# A minibinder against a tryptophan-bearing loop surface of a Sphingomonadaceae protein

A tryptophan sits beside a tyrosine in the loops of the target, a low-complexity protein from Sphingomonadaceae, with acidic side chains nearby. A 90-residue minibinder is modelled against this surface. All structures and outcomes described here come from computation, and none from experiment.

Target sequence, possibly one domain of the protein: MKIYTSAGQELLDTGDDRSGHDLDSIDLSGRDLRHANLEGFNFSDASLRSVDLRNADLYWAIMFRADLTDADLRDAVLRGADLKEARLAGADLRGANLTQDNVGGATQLQGACLANAKLQGALLTGAKYNDATQFPQGFDPEDQGMKKVTR

Starting binder sequence: KKRQNYRLVIPIDSLSGTVTAKAAVKDGDAEEVEVKATDDELTFTLGGKKVTVEIDLDDDKIKKSDPSVTYSKNNDDDGEIIINVMVDVD

Predicted structure:
Amino acid sequence: MKIYTSAGQELLDTGDDRSGHDLDSIDLSGRDLRHANLEGFNFSDASLRSVDLRNADLYWAIMFRADLTDADLRDAVLRGADLKEARLAGADLRGANLTQDNVGGATQLQGACLANAKLQGALLTGAKYNDATQFPQGFDPEDQGMKKVTR
Amino acid sequence: KKRQNYRLVIPIDSLSGTVTAKAAVKDGDAEEVEVKATDDELTFTLGGKKVTVEIDLDDDKIKKSDPSVTYSKNNDDDGEIIINVMVDVD
């Protein structure tokens, strides 16, 4: 399966016979995915450790339980994405947009681990979190306009 | 031929027979879509195409019966099934 930039340039070929937007459990750790068009892609359980996703379009992406440890997500668009139980420890989210989608659907961070993540300039208004979500020291999710949920 | 990504949001608490869901394209207005639910399937029409999704409410991942369809579950207070579906538009 081939991944393209939003401008239509080929970034990489996964080398396997995948179809649609389904990259469940794929290992793309350390890969260069800058400016990738990943709208609605399924990365559930994927390994994306240290991936470069700067300026990627992850609108509606499913990253449930994905490992994004030390990933570079600066200026990525994550509106309406599912990040439930994702590992984002040490990830760089500076300038990332985690606000709601165009119809009020929230970005989901319930159970996510953001320990030591960089969040300066990230837009988090309306993003959902719960008691299991871990944040960097000194980060206040309510001050950032995030919505606490019970699940 | 062009492919269009839709997001469909389906209330879980209403999964009995026919339910009304919200559907949208990126940067588009939401529209109401009728979803016919059975024991293990959802059937709906988006972009003029009939779509059938195999579901398992106890599973957090989609069953891969159609590679054009991805979904996740929103298990918060509202209880929703969230589907991304790629449709070939005419």

Each mutant carries one mutation in the binder and is compared with the current lead, the best design up to that point.

## Around the target's Trp60 and Glu39

Arg7Tyr, in the binder's first strand, is expected to reduce affinity. The arginine lies against the target's Trp60, hydrogen-bonds to the backbone of Trp60 and Gly80, and forms a salt bridge with Asp101. Tyrosine keeps the ring contact and reaches the target's Glu39, but gives up the arginine's polar bonds, which probably matter more.

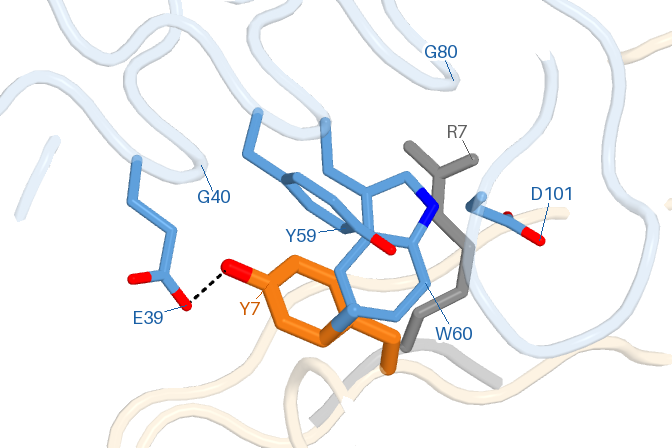
Arg7Tyr near the target's Glu39, Trp60, Gly80 and Asp101, with the old side chain gray, the new one orange and target residues blue. Only one of the repeated predictions is pictured each time, with dashes for its possible hydrogen bonds; only those that persist from model to model count as bonds in the text.

Lys26Arg, in a binder loop, is expected to enhance affinity. Both side chains rest against the target's Glu39, Tyr59 and Trp60 and pair with Asp57. Arginine adds a salt bridge to Glu39, plausibly because its broad guanidinium group can serve both carboxylates. This mutant becomes the current lead.

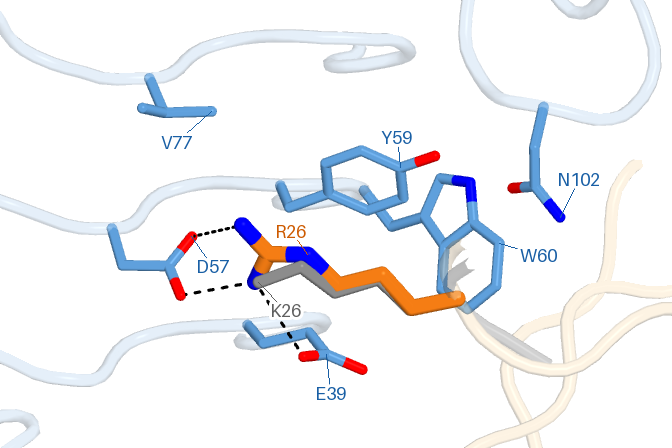
Lys26Arg with the target's Glu39, Asp57, Tyr59 and Trp60.

A reduction in affinity is expected from Asn5Ser, in the first strand. Asparagine hydrogen-bonds to the backbone of the target's Glu39, whereas serine only grazes Glu39 and Trp60. It seems too short to engage this surface.

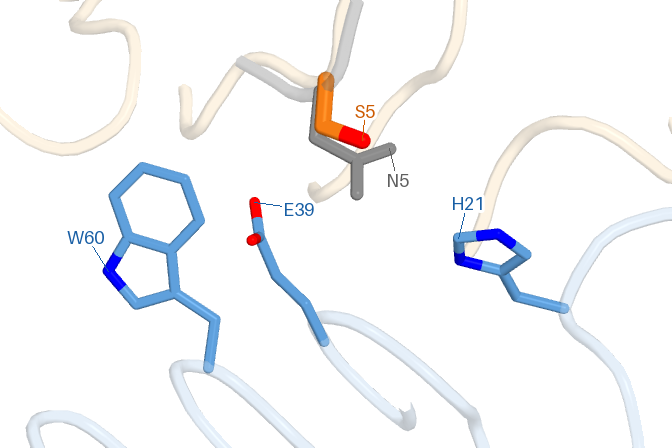
Asn5Ser with the target's His21, Glu39 and Trp60.

## The target's His21 and the aromatic pair

Met86Leu, in the seventh strand, is expected to enhance affinity. Leucine covers the target's Gly20 and His21 just as methionine does, while the binder's Asn5 gains a hydrogen bond to His21 and contact with Glu39. The less flexible side chain may help this region settle, though its own contacts do not explain the gain. The mutation joins Lys26Arg in the current lead.

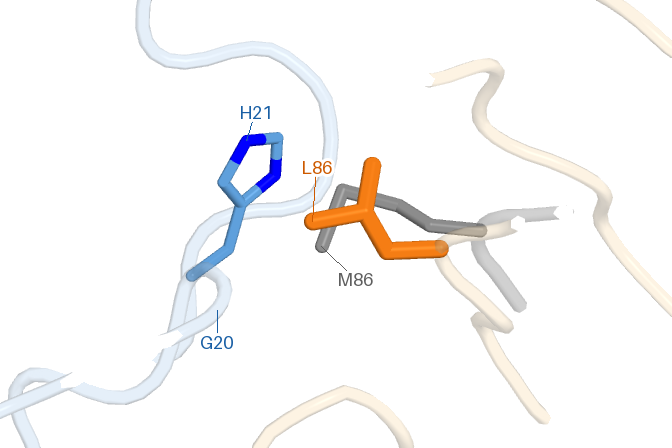
Met86Leu beside the target's Gly20 and His21.

With Arg26Trp, affinity is expected to fall sharply. Tryptophan still meets the target's Glu39 and Tyr59, and its backbone bonds to Tyr59 and Asn102, but the Trp60 contact and the salt bridges to Glu39 and Asp57 disappear. The binder's Arg7 also loses its bond to the Trp60 backbone. A bulky, neutral ring appears ill suited to this acidic spot.

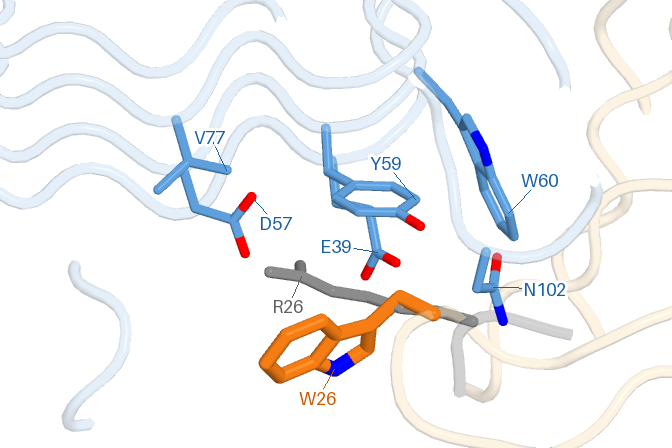
Arg26Trp among the target's Glu39, Asp57, Tyr59, Trp60 and Asn102.

## The flank near the target's Asp22 and Asp24

Thr70Leu, in the sixth strand, is expected to leave affinity about the same. Threonine touches the target's Asn42, and leucine extends to His21 and Asp22 as well. A hydrocarbon side chain may gain little from covering such polar neighbours, and the current lead keeps threonine.

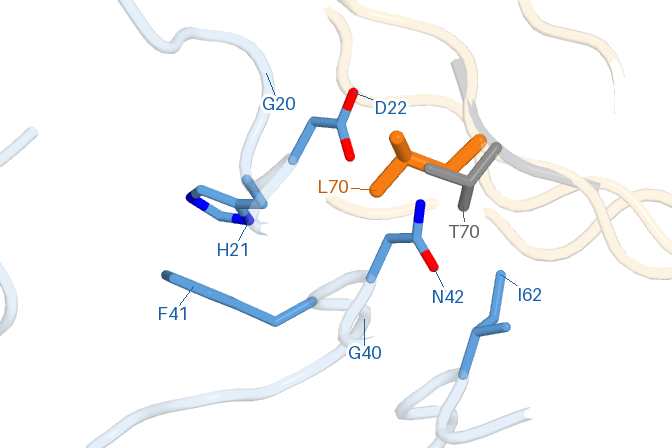
Thr70Leu with the target's His21, Asp22 and Asn42.

Little change in affinity is expected for the loop mutation Lys61Leu. Lysine forms salt bridges with the target's Asp24 and Asp45 but sits close to the like-charged Arg65. Leucine trades both attraction and repulsion for contact with the target's Phe64, and the effects may cancel. Lysine stays.

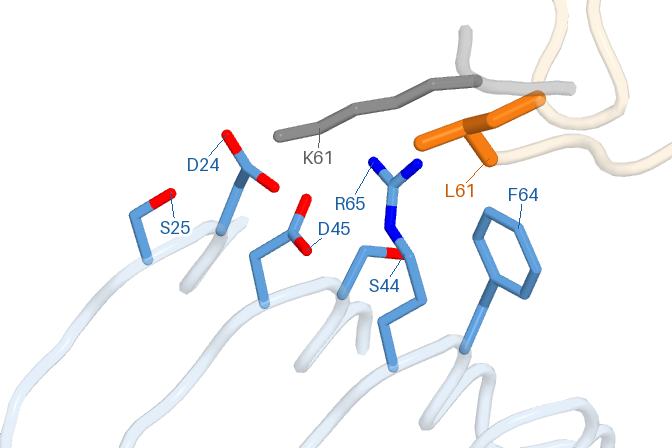
Lys61Leu near the target's Asp24, Asp45, Phe64 and Arg65.

## The binder's first strand and nearby loop

Tyr6Met is expected to make no real difference to affinity and is not adopted. Either side chain only brushes the target's Trp60, so this position probably contributes little. The bond from the binder's Asn5 to the target's His21 lapses without evident cost.

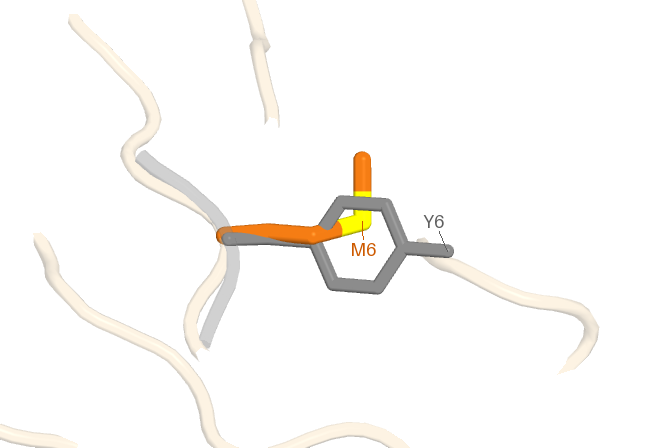
Tyr6Met, with no target residue close enough to be drawn.

Arg7Gly is expected to lower affinity. Without a side chain, the position loses its hydrogen bonds to the target's Trp60 and Gly80 backbone and scarcely reaches Trp60 or Val103. The binder's Asn5 loses its hydrogen bonds too. New salt bridges elsewhere, to the target's Arg79 and Lys128, apparently cannot compensate.

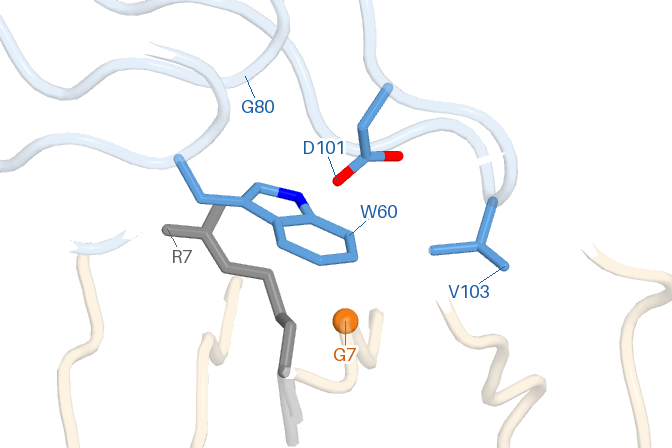
Arg7Gly with the target's Trp60, Gly80, Asp101 and Val103.

For Val25Asn, the expected affinity is essentially unchanged. This loop residue bonds to the target's Asn102 through its backbone, which either amino acid can supply. Nearby, the binder's Arg26 gains a backbone bond to Asn102 but loses contact with Trp60. Valine remains in the current lead.

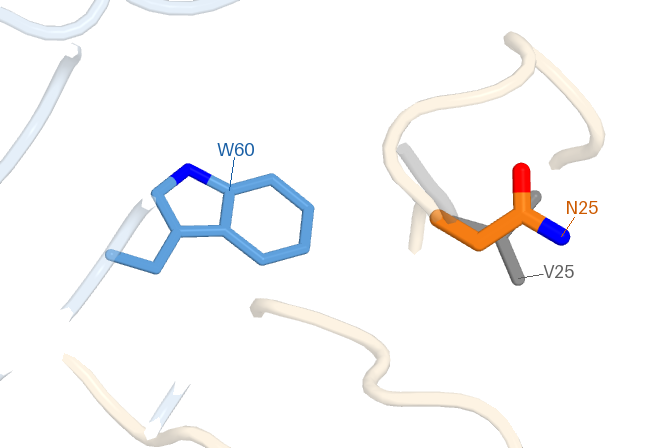
Val25Asn shown with the target's Trp60.

Arg3Gln is expected to have little effect on affinity. Arginine merely skims the target's Gly20 and His21, and glutamine skims only His21, so removing the charge probably sacrifices nothing important.

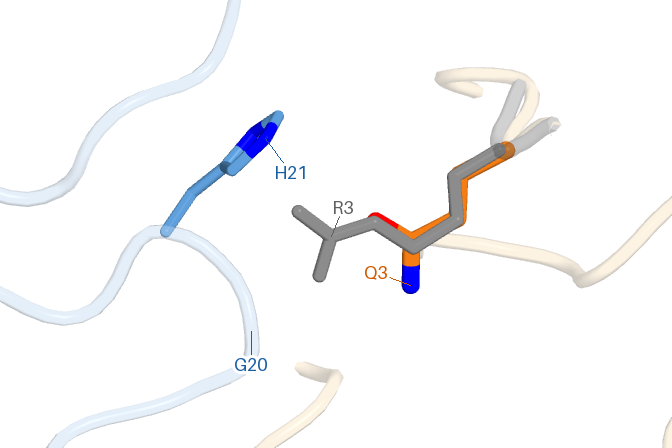
Arg3Gln beside the target's Gly20 and His21.

The expected affinity of the Arg3Lys mutant also matches that of the current lead. Lysine preserves the charge but makes no lasting contact with the target, which suggests that the arginine's faint contacts are dispensable. Neither mutation at this position is kept.

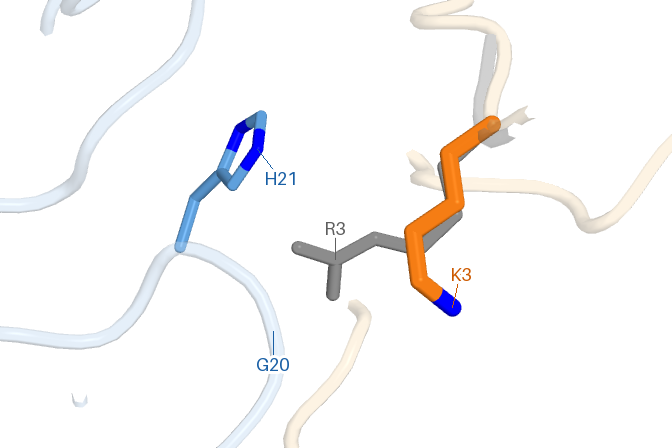
Arg3Lys beside the target's Gly20 and His21.

Arg7Trp is expected to reduce affinity greatly. The new indole lies against the target's Trp60 but does not reproduce the arginine's bonds to the Trp60 and Gly80 backbone. The binder's Asn5 also loses its hold on the target's His21 and Glu39, so the larger ring may unsettle the strand.

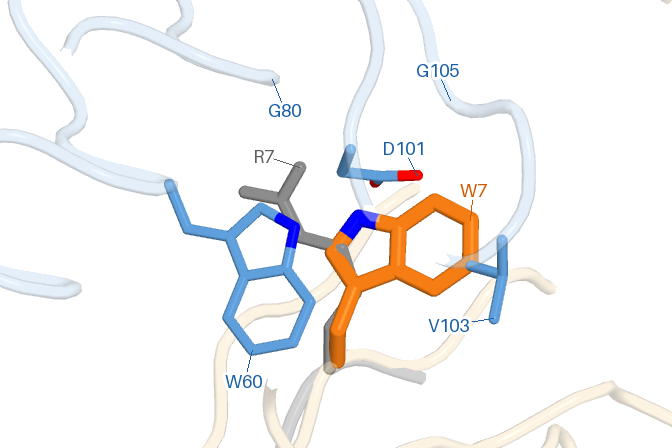
Arg7Trp with the target's Trp60, Gly80, Asp101 and Val103.

No appreciable shift in affinity is expected with Arg3Phe, and it is set aside. Phenylalanine finds no stable partner where arginine skims the target's Gly20 and His21. Charged, polar and aromatic residues fare alike here, as would suit a position outside the working interface.

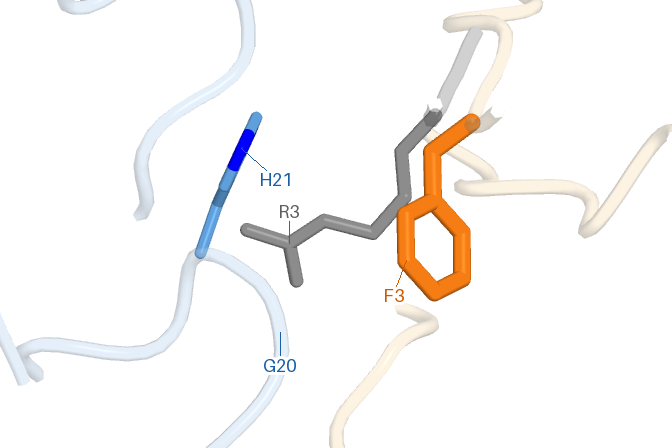
Arg3Phe beside the target's Gly20 and His21.

Asn5Leu is expected to enhance affinity. In the current lead, asparagine touches the target's Glu39 and hydrogen-bonds to both it and His21. Leucine gives up those bonds and lies against Glu39 and Trp60, while the binder's Thr70 gains contact with the target's Ile62. Taken with the serine mutant, this suggests that filling the space beside the indole is worth more than hydrogen bonds, for which water competes. The mutation is carried into the current lead.

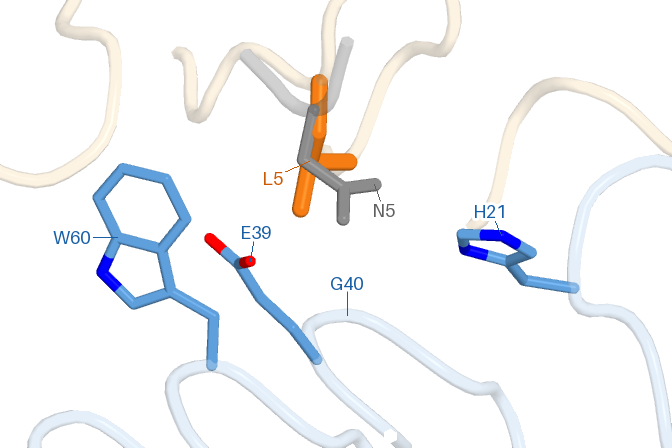
Asn5Leu with the target's His21, Glu39 and Trp60.

## The target's Gln108 and the backbone at Trp60

Asn74Ser, in the sixth strand, is expected to reduce affinity. Asparagine rests against the target's Gln108 and hydrogen-bonds to it, while serine makes no persistent contact. The bond from the binder's Asp76 to the target's Gln110 goes as well, as does the contact of binder Thr70 with target Ile62. The longer amide probably helps hold this edge in place.

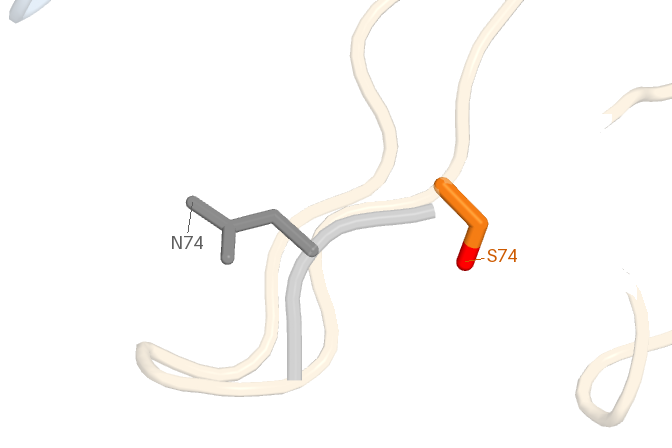
Asn74Ser, with the old binder laid onto the new pose and no target residue close enough to be drawn.

A large reduction in affinity is expected for Arg7Ile. Isoleucine makes nonpolar contact with the target's Trp60 and Val103, but its side chain cannot bond to the Trp60 and Gly80 backbone. The binder's Asn74 also loses its bond to the target's Gln108. Every replacement tried at position 7 forfeits the arginine's backbone bonds, making their loss the likeliest common cause.

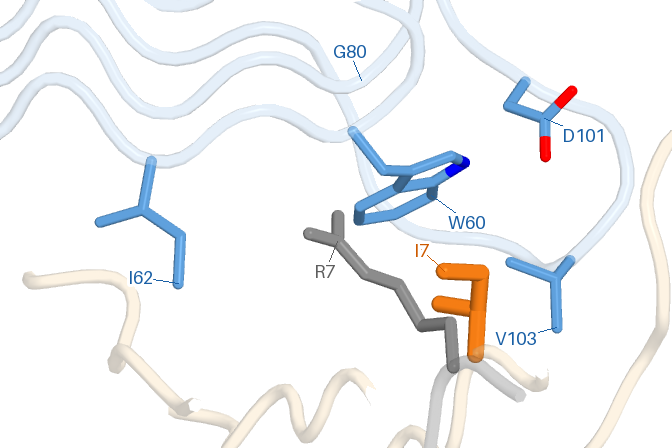
Arg7Ile among the target's Trp60, Gly80, Asp101 and Val103.

## The interface as a whole

The best design combines Lys26Arg, Met86Leu and Asn5Leu. It is expected to have much higher affinity than the starting binder, and its interface is predicted with confidence.

Final binder sequence: KKRQLYRLVIPIDSLSGTVTAKAAVRDGDAEEVEVKATDDELTFTLGGKKVTVEIDLDDDKIKKSDPSVTYSKNNDDDGEIIINVLVDVD

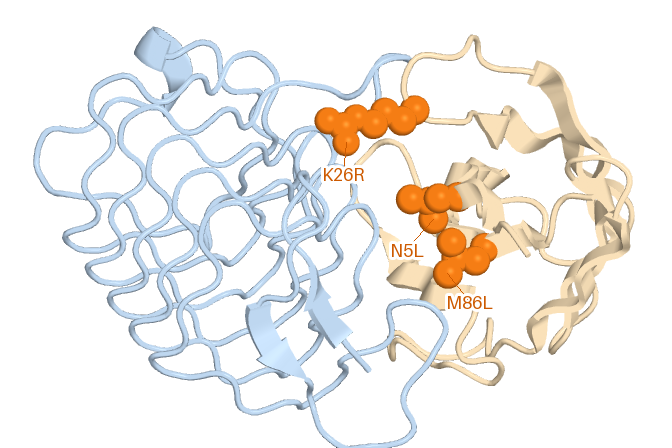
The final complex, with the target pale blue, the binder pale orange and the side chains that differ from the start as orange spheres.

The predictions favor a binder that surrounds the target's Trp60 and satisfies the polar groups next to it. Arginine at binder position 7 lies against the ring and bonds to the target's backbone. Arginine at position 26 meets Tyr59 and Trp60 while pairing with Glu39 and Asp57. Leucine is preferred at position 5, against the target's Glu39 and Trp60, and at position 86, over Gly20 and His21. Farther out, asparagine at position 74 supplies an amide for the target's Gln108.

Binder positions 3, 6, 25, 61 and 70 tolerate the mutations tried without predicted benefit. The models disfavor shortening positions 5 or 74 to serine, placing tryptophan at 26, and replacing Arg7 with an aromatic residue, isoleucine or glycine. Beside the target's tryptophan, they favor added nonpolar contact only where the binder's Arg7 and Arg26 keep their polar bonds.